# Side-chain edits in a minibinder for a transposase zinc-ribbon protein

The site posed a problem of mixed chemistry: a binder had to cover an aromatic ring and small nonpolar side chains while accommodating the lysines and arginines around them. It lay on helices and a loop of a transposase zinc-ribbon domain-containing protein from Cyanobacteriota. Every structure and binding outcome here was computed, not measured.

Target: MSHKNDNYLARLEQIRWGKYPQCPYCQSTHSRRLKKERRYQCNECFTSYSVTVGTLFHKTHVDLEKWVLAIYLVLNPPERISVRQLAKKIGVNKNTASYMIARIRQAMTKEADLLQRLVEIEFE

Starting binder, 90 residues in three helices: MFSPSERELARERAEEAEYHARQIEEFYREVEGEGMPEDELRLLALALEYVQALAVLYRAIESGTEEEYQAALAVYQRANKVHNDALDAE

Backbone model:
């Protein structure tokens, strides 16, 4: 992961958790930080996690900076952005852009506040 | 036949395509029946078929026979055309 990716993870942690990691599986605030940056192991259920669990970013190989730009572009159109337009603007292939658009639109039904806060921080 | 460096690159690309295909498939199963419009579900399914065909093609480049490569290339070309046609109709 790049240093820019760490900045976006830190923003996600602040938005979702604030000061203390919270296990997404058992809700415990008792975790230890792992060697891999911004990963944690729960001391209660022993599952490792990051702030991305339960979000559209979970297990993604696409850089988070590209995700945040994609969210901004999908949310702030003068008109509906096409798959090909998104692919060109953020530098991903067409199948990745197809997936990202669908995922962002579905996330607006359940995570709209997270998406809006991410774009406000980056683009305001 | 492909060189050792071309085969190693194909292995890496196959692994990434397989991972991407699993992500698309998991998402498709999560959202089918959840009210996603049929045209969006179809586009997502076509993206999945394309990525699956791409993964098979890269595996054939990595370690397949010429016959396996030609078969995988044909499947990839059809899936790519169908996906492109759907994107162009958007």
């Amino acid at each position: 992961m790049s240093h820019k990716n760490d900045n976006y993870l830190a923003r996600l942690e602040q938005i979702r958790w604030g000061k203390y990691p919270q296990c997404p599986y058992c809700q415990s605030t008792h975790s230890r930080r792992l060697k891999k940056e911004r990963r944690y192991q729960c001391n209660e259920c022993f599952t490792s996690y990051s702030v991305t669990v339960g979000t559209l970013f979970h297990k993604t190989h696409v850089d988070l900076e590209k995700w945040v730009l994609a969210i901004y572009l999908v949310l702030n159109p003068p008109e509906r952005i096409s798959v090909r337009q998104l692919a060109k603007k953020i530098g991903v292939n067409k199948n990745t852009a197809s997936y990202m658009i669908a995922r962002i639109r579905q996330a607006m039904t359940k995570e709209a506040d997270l998406l809006q806060r991410l774009v406000e921080i980056e683009f305001e | 036949m492909f060189s050792p460096s071309e085969r190693e690159l194909a292995r890496e690309r196959a692994e990434e395509a397989e991972y991407h295909a699993r992500q698309i498939e998991e998402f498709y199963r999560e959202v089918e029946g959840e009210g996603m419009p049929e045209d969006e579900l179809r586009l997502l399914a076509l993206a999945l078929e394309y990525v699956q065909a791409l993964a098979v093609l890269y595996r054939a480049i990595e370690s397949g026979t010429e016959e396996e490569y030609q078969a995988a290339l044909a499947v990839y070309q059809r899936a790519n055309k169908v996906h492109n046609d759907a994107l162009d109709a958007e």

Each trial edited the template, meaning the best design so far, and was compared with it. Edited residues always belong to the binder.

## Trial 1

Glu16Gln, Ile24Leu, Phe27Ile and Glu40Gln were combined. Glu16 had hydrogen-bonded to target His61, and Glu40 had paired with target Arg80. Ile24 and Phe27 had rested on target Tyr99, with Phe27 also covering Ala102, Arg103 and Gln106. Predicted engagement of the target waned, and the template was kept. No reliable binding mode emerged, and the loss could not be assigned to one edit.

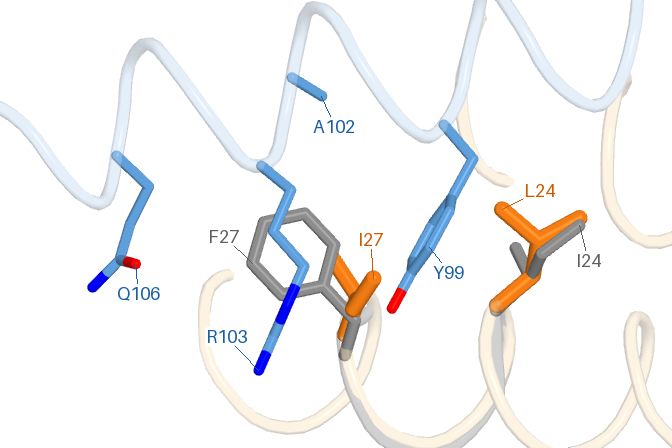
Phe27Ile and Ile24Leu by target Tyr99, Ala102, Arg103 and Gln106, with old side chains gray, new ones orange and target residues blue. These views use one predicted model apiece and draw its polar contacts as dashes; the text follows the consensus of the predictions, so the two can differ.

## Trial 2

Glu30Gln, Leu43Gly and Asn84Ala replaced a salt-bridge partner of target Arg103, a leucine without steady target contact, and a hydrogen-bond partner of target Arg84 and Lys94. The set was predicted to be affinity-reducing and was dropped. Its placement was uncertain; lost polar contacts or a glycine loosening helix 2 could have contributed.

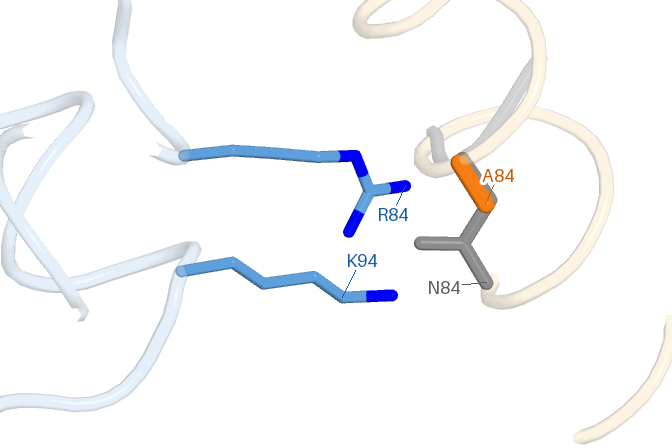
Asn84Ala beside target Arg84 and Lys94.

## Trial 3

Gln23Thr altered a helix 1 residue that had hydrogen-bonded to the backbone of target Lys59. The variant showed reduced predicted binding and was not kept. Its contacts were unresolved, but a short, branched threonine may have suited both the helix and the reach to the target loop less well.

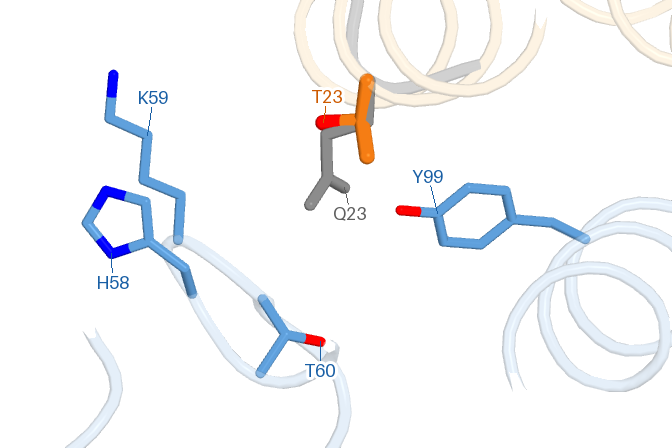
Gln23Thr near target His58, Lys59, Thr60 and Tyr99.

## Trial 4

Leu44Ile changed a helix 2 residue lying against target Tyr99. With it in place, the target was predicted to be engaged worse than by the template, which stayed. No dependable complex was obtained. Since these residues are isomers, the position of the branch probably mattered more than hydrophobicity.

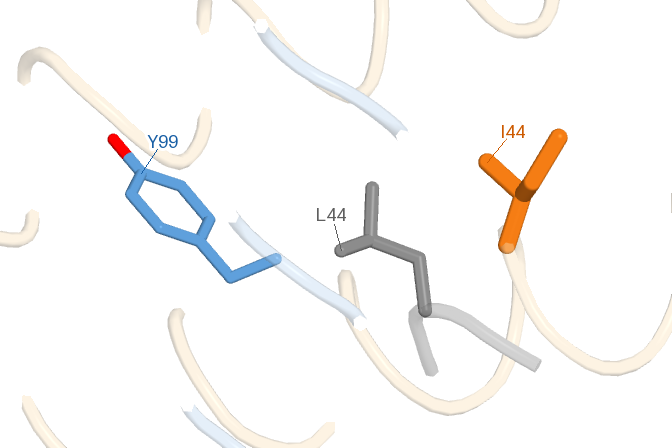
Leu44Ile beside target Tyr99.

## Trial 5

His20Gly, Tyr50Leu and Val51Phe were introduced together. His20 had hydrogen-bonded to target Asn95 and touched Tyr99. Tyr50 had leaned on target Lys94 and Asn95, and Val51 on Asn95. Predicted engagement intensified greatly, and the variant became the template.

Gly20 made no steady contact, while Leu50 and Phe51 both lay against target Asn95. Binder His83 gained a hydrogen bond to target Lys94, and binder Gln23 lost its bond to target Lys59. Redistributing bulk around Asn95 may have seated the helices better, although no edit was tested alone.

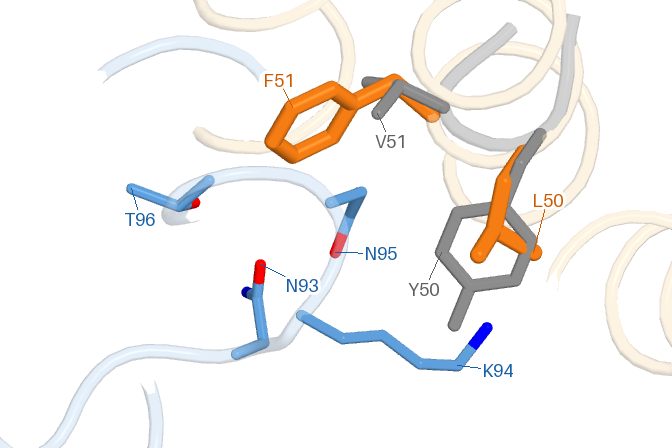
Tyr50Leu and Val51Phe near target Asn93, Lys94, Asn95 and Thr96.

## Trial 6

Glu30Lys, Asn80Thr and Asp88Glu came next. Glu30 had grazed target Arg103, Asn80 had hydrogen-bonded to target Lys94, and Asp88 had formed a salt bridge with target Arg84. The combination was predicted to be strongly affinity-reducing and was discarded. Its docking was uncertain. Added positive charge near Arg103 or altered reach in helix 3 might have been responsible.

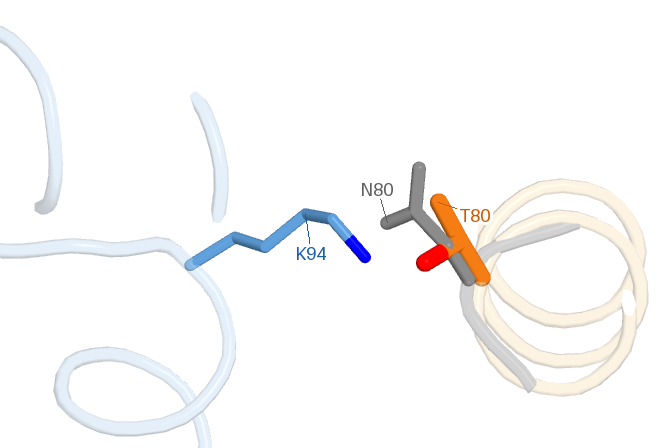
Asn80Thr beside target Lys94.

## Trial 7

Glu16Ala, Val31Phe, Asn84His and Asp88Arg were combined. Glu16 had bonded to target His61, Val31 had touched target Gln106, and Asn84 and Asp88 had both held target Arg84. The variant showed greatly reduced predicted binding and was set aside. No reliable arrangement was found. Repulsion between the new arginine and target Arg84 was one of several possible causes.

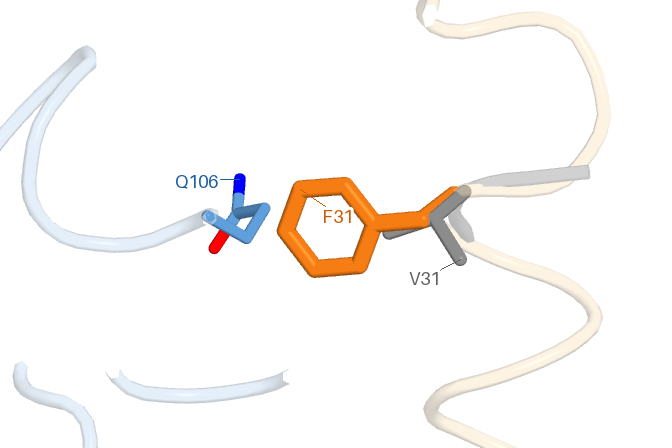
Val31Phe beside target Gln106.

## Trial 8

Glu16Arg, Val31Lys and Met36Leu replaced residues that had, respectively, bonded to target His61, rested on Gln106 and brushed Ala102. With these in place, modelled engagement was far worse than the template's, and none was kept. The contacts could not be established, but extra cations plausibly suited this basic surface poorly.

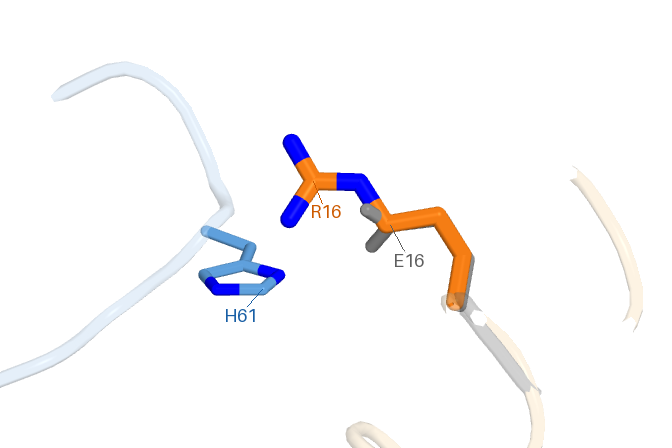
Glu16Arg beside target His61.

## Trial 9

Phe27Asp replaced the helix 1 ring that had spanned target Tyr99, Ala102, Arg103 and Gln106. Predicted engagement waned sharply, leaving the template unchanged. The variant lacked a well-defined binding mode. Even with Arg103 nearby, a small carboxylate presumably could not replace broad nonpolar packing.

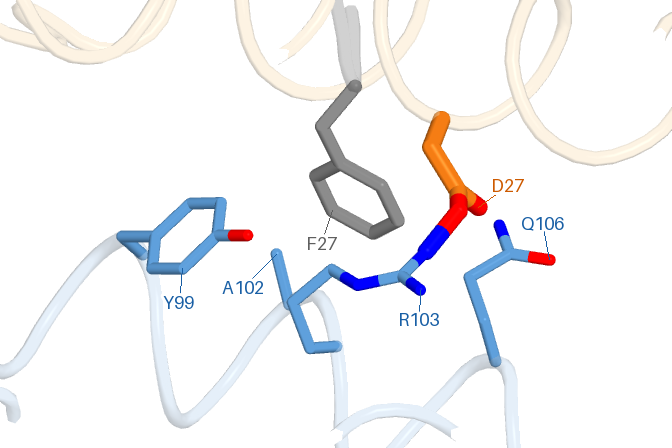
Phe27Asp facing target Tyr99, Ala102, Arg103 and Gln106.

## Trial 10

Glu16Gln, now alone, modified the hydrogen-bond partner of target His61. The edit was predicted to be strongly affinity-reducing and was dropped. No trustworthy complex was modelled. Glutamine nearly preserves glutamate's shape, so the negative charge or stronger hydrogen-bond acceptance probably mattered.

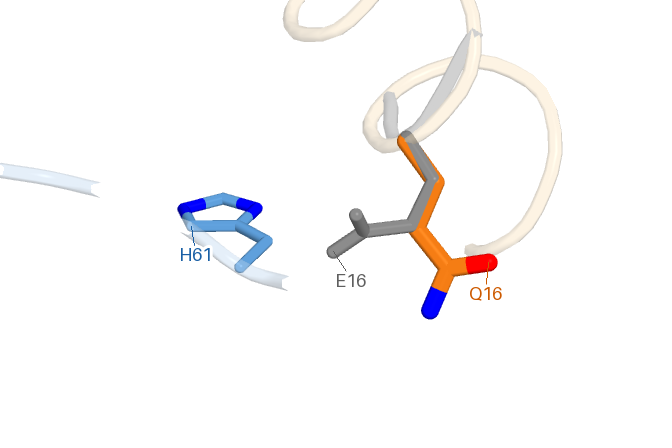
Glu16Gln beside target His61.

## Trial 11

Leu87Met changed a helix 3 residue nestled against target Val83, Arg84 and Lys94. The variant showed much weaker predicted binding and was not retained. Its position on the target was uncertain. Flexible, unbranched methionine may have fitted the valine and the aliphatic stems of the basic residues less snugly.

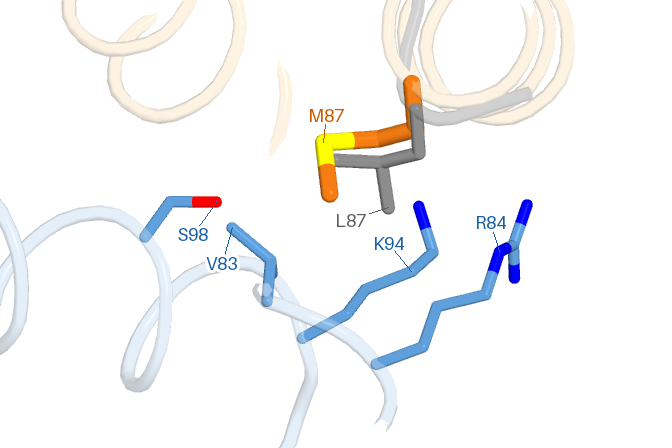
Leu87Met among target Val83, Arg84, Lys94 and Ser98.

## Trial 12

Asn80Trp replaced the helix 3 amide that had hydrogen-bonded to target Lys94. With tryptophan in place, the target was predicted to be engaged far worse, and the template stood. New contacts were unresolved. The indole offered no oxygen to accept lysine's hydrogen bond and may also have crowded the site.

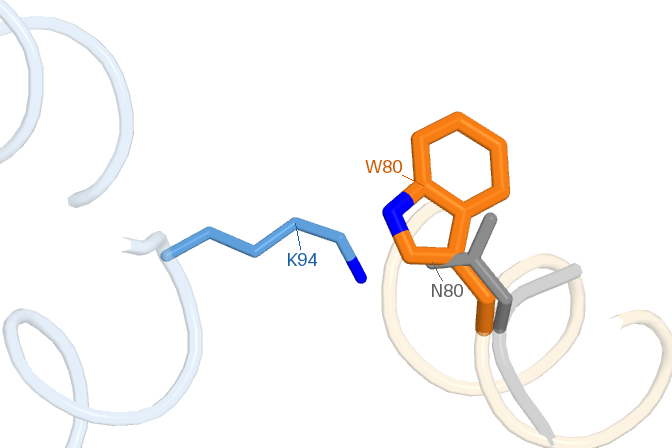
Asn80Trp beside target Lys94.

## Trial 13

Ile24Val shortened a helix 1 side chain resting on target Tyr99. Modelled engagement intensified, and the variant became the template. Val24 still lay against Tyr99, so the contacts did not explain the gain. The smaller side chain may have let the helix settle more comfortably.

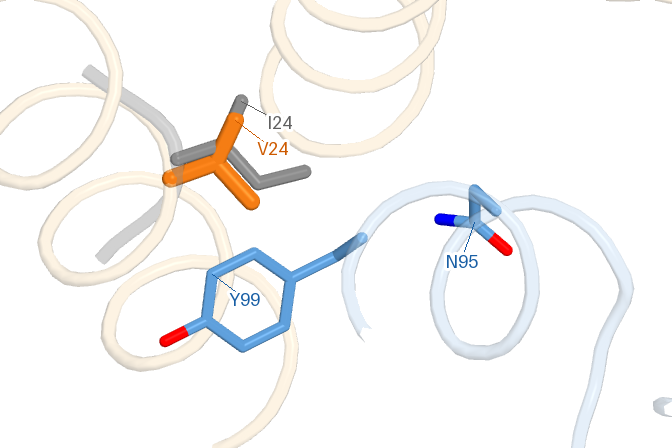
Ile24Val near target Asn95 and Tyr99.

## Trial 14

Gln23Arg, Ala47Gln and Asp88Tyr were made together. Gln23 had skimmed target Tyr99 and the loop from His58 to His61, Ala47 had sat against target Asn95, and Asp88 had paired with target Arg84. The set was predicted to be strongly affinity-reducing and was discarded. No convincing placement emerged; crowding and the removal of a salt bridge were both plausible causes.

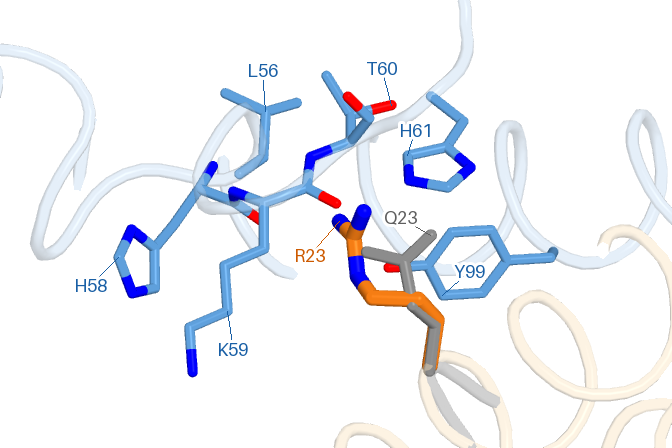
Gln23Arg near target His58, Lys59, Thr60, His61 and Tyr99.

## Trial 15

Glu16Asn, Gln23Trp, Met36Val and Phe51Met were combined. Glu16 had bonded to target His61, and Gln23 had brushed that loop and Tyr99. Met36 had grazed target Ala102 and Gln106, while Phe51 had covered target Asn95 and Thr96. The variant showed greatly reduced predicted binding and was not kept. Its contacts were undetermined, though trial 10 suggested that losing Glu16 could have sufficed.

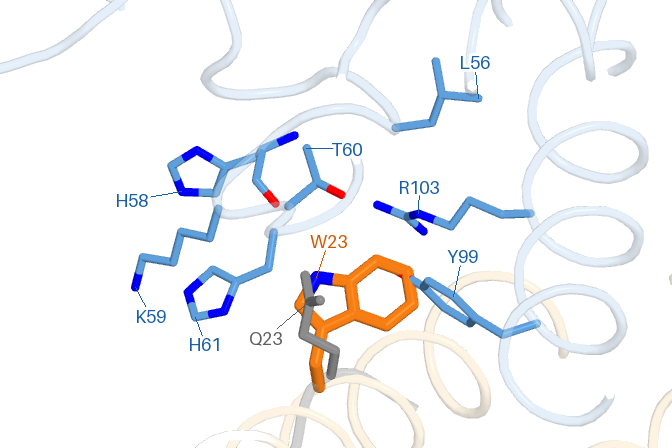
Gln23Trp near the target loop from His58 to His61, Tyr99 and Arg103.

## Trial 16

Phe27His, Glu40Gln, Leu54Arg and Asn80Asp followed. Phe27 had covered target Tyr99, Ala102, Arg103 and Gln106, and Glu40 had paired with target Arg80 and Arg105. Leu54 had lightly touched target Asn95, and Asn80 had bonded to target Lys94. With these edits, predicted engagement was far worse than the template's, and they were dropped. The complex was poorly defined. A more polar ring at position 27 or the loss of Glu40's charge might have hurt.

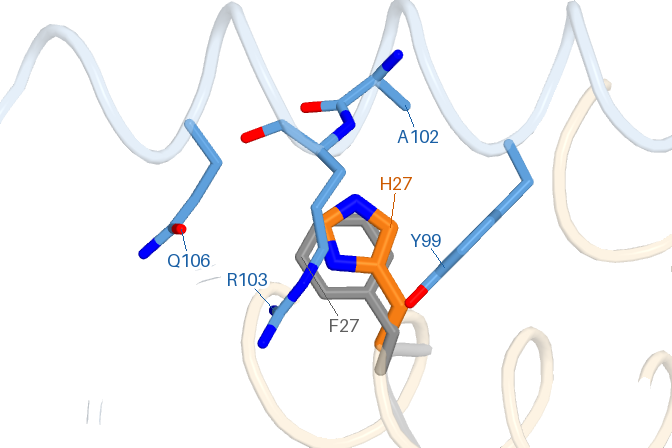
Phe27His facing target Tyr99, Ala102, Arg103 and Gln106.

## Trial 17

Glu32Lys, Met36Trp, Leu43Ile and Asn84Asp were introduced together. Glu32 had made no steady contact, Met36 had grazed target Ala102 and Gln106, and Leu43 had brushed target Val83 and Ser98. Asn84 had hydrogen-bonded to target Arg84 and Lys94. Predicted engagement intensified, and the variant became the template.

Asp84 formed salt bridges with target Arg84 and Lys94, and Trp36 lay against target Ala102 and Gln106. Ile43 just reached target Ser98, while Lys32 had no steady partner. Binder Glu30 traded target Arg103 for Lys110 and, like binder Glu34, bonded to target Gln106. Binder Val31 left Gln106, and binder Glu40 lost target Arg105. Better charge pairing and fuller packing probably helped, but the edits were not separated.

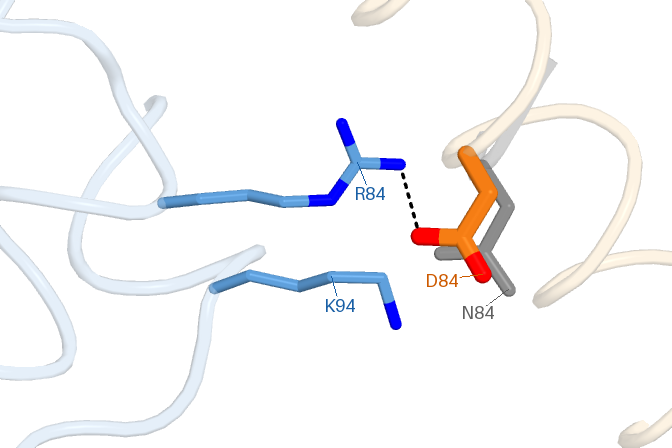
Asn84Asp beside target Arg84 and Lys94.

## The resulting design

The best design was that of trial 17, carrying His20Gly, Ile24Val, Glu32Lys, Met36Trp, Leu43Ile, Tyr50Leu, Val51Phe and Asn84Asp. Its interface was modelled with confidence, and its predicted binding far exceeded that of the starting design.

Final binder: MFSPSERELARERAEEAEYGARQVEEFYREVKGEGWPEDELRILALALELFQALAVLYRAIESGTEEEYQAALAVYQRANKVHDDALDAE

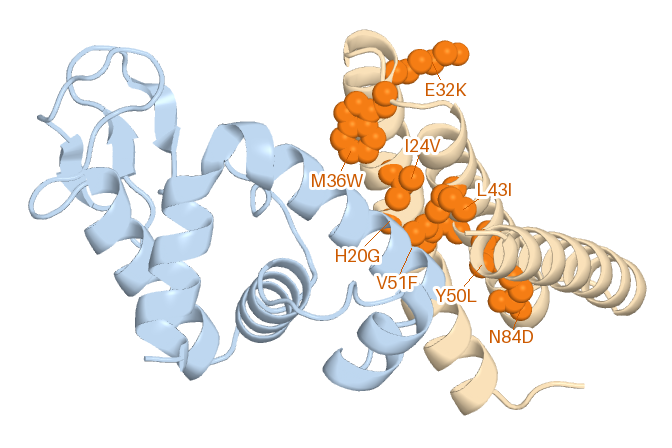
The final complex, with the target pale blue, the binder pale orange and side chains differing from the start as orange spheres.

## What the predictions favored

The predictions favored closely fitted nonpolar side chains over target Tyr99 and Ala102, supplied by binder Val24, Phe27, Leu44 and Trp36. Binder Ala47, Leu50 and Phe51 surrounded target Asn95, and binder Leu87 covered target Val83. Support for Trp36, Leu50 and Phe51 came only from grouped edits.

Around this packing, the models favored acids and amides. Binder Glu16 met target His61, and binder Gln23 met the backbone of target Lys59. Binder Asn80, Asp84 and Asp88 shared target Lys94 and Arg84, while binder Glu30 and Glu34 met target Gln106 and Lys110.

Single edits argued against neutralizing Glu16, shortening Gln23 to threonine, making position 27 acidic or placing a bulky ring at 80. Even the conservative Leu44Ile and Leu87Met lowered predicted binding, so shape appeared to matter alongside hydrophobicity. New cations at contact positions also seemed best avoided, although they were tested only in combination with other edits.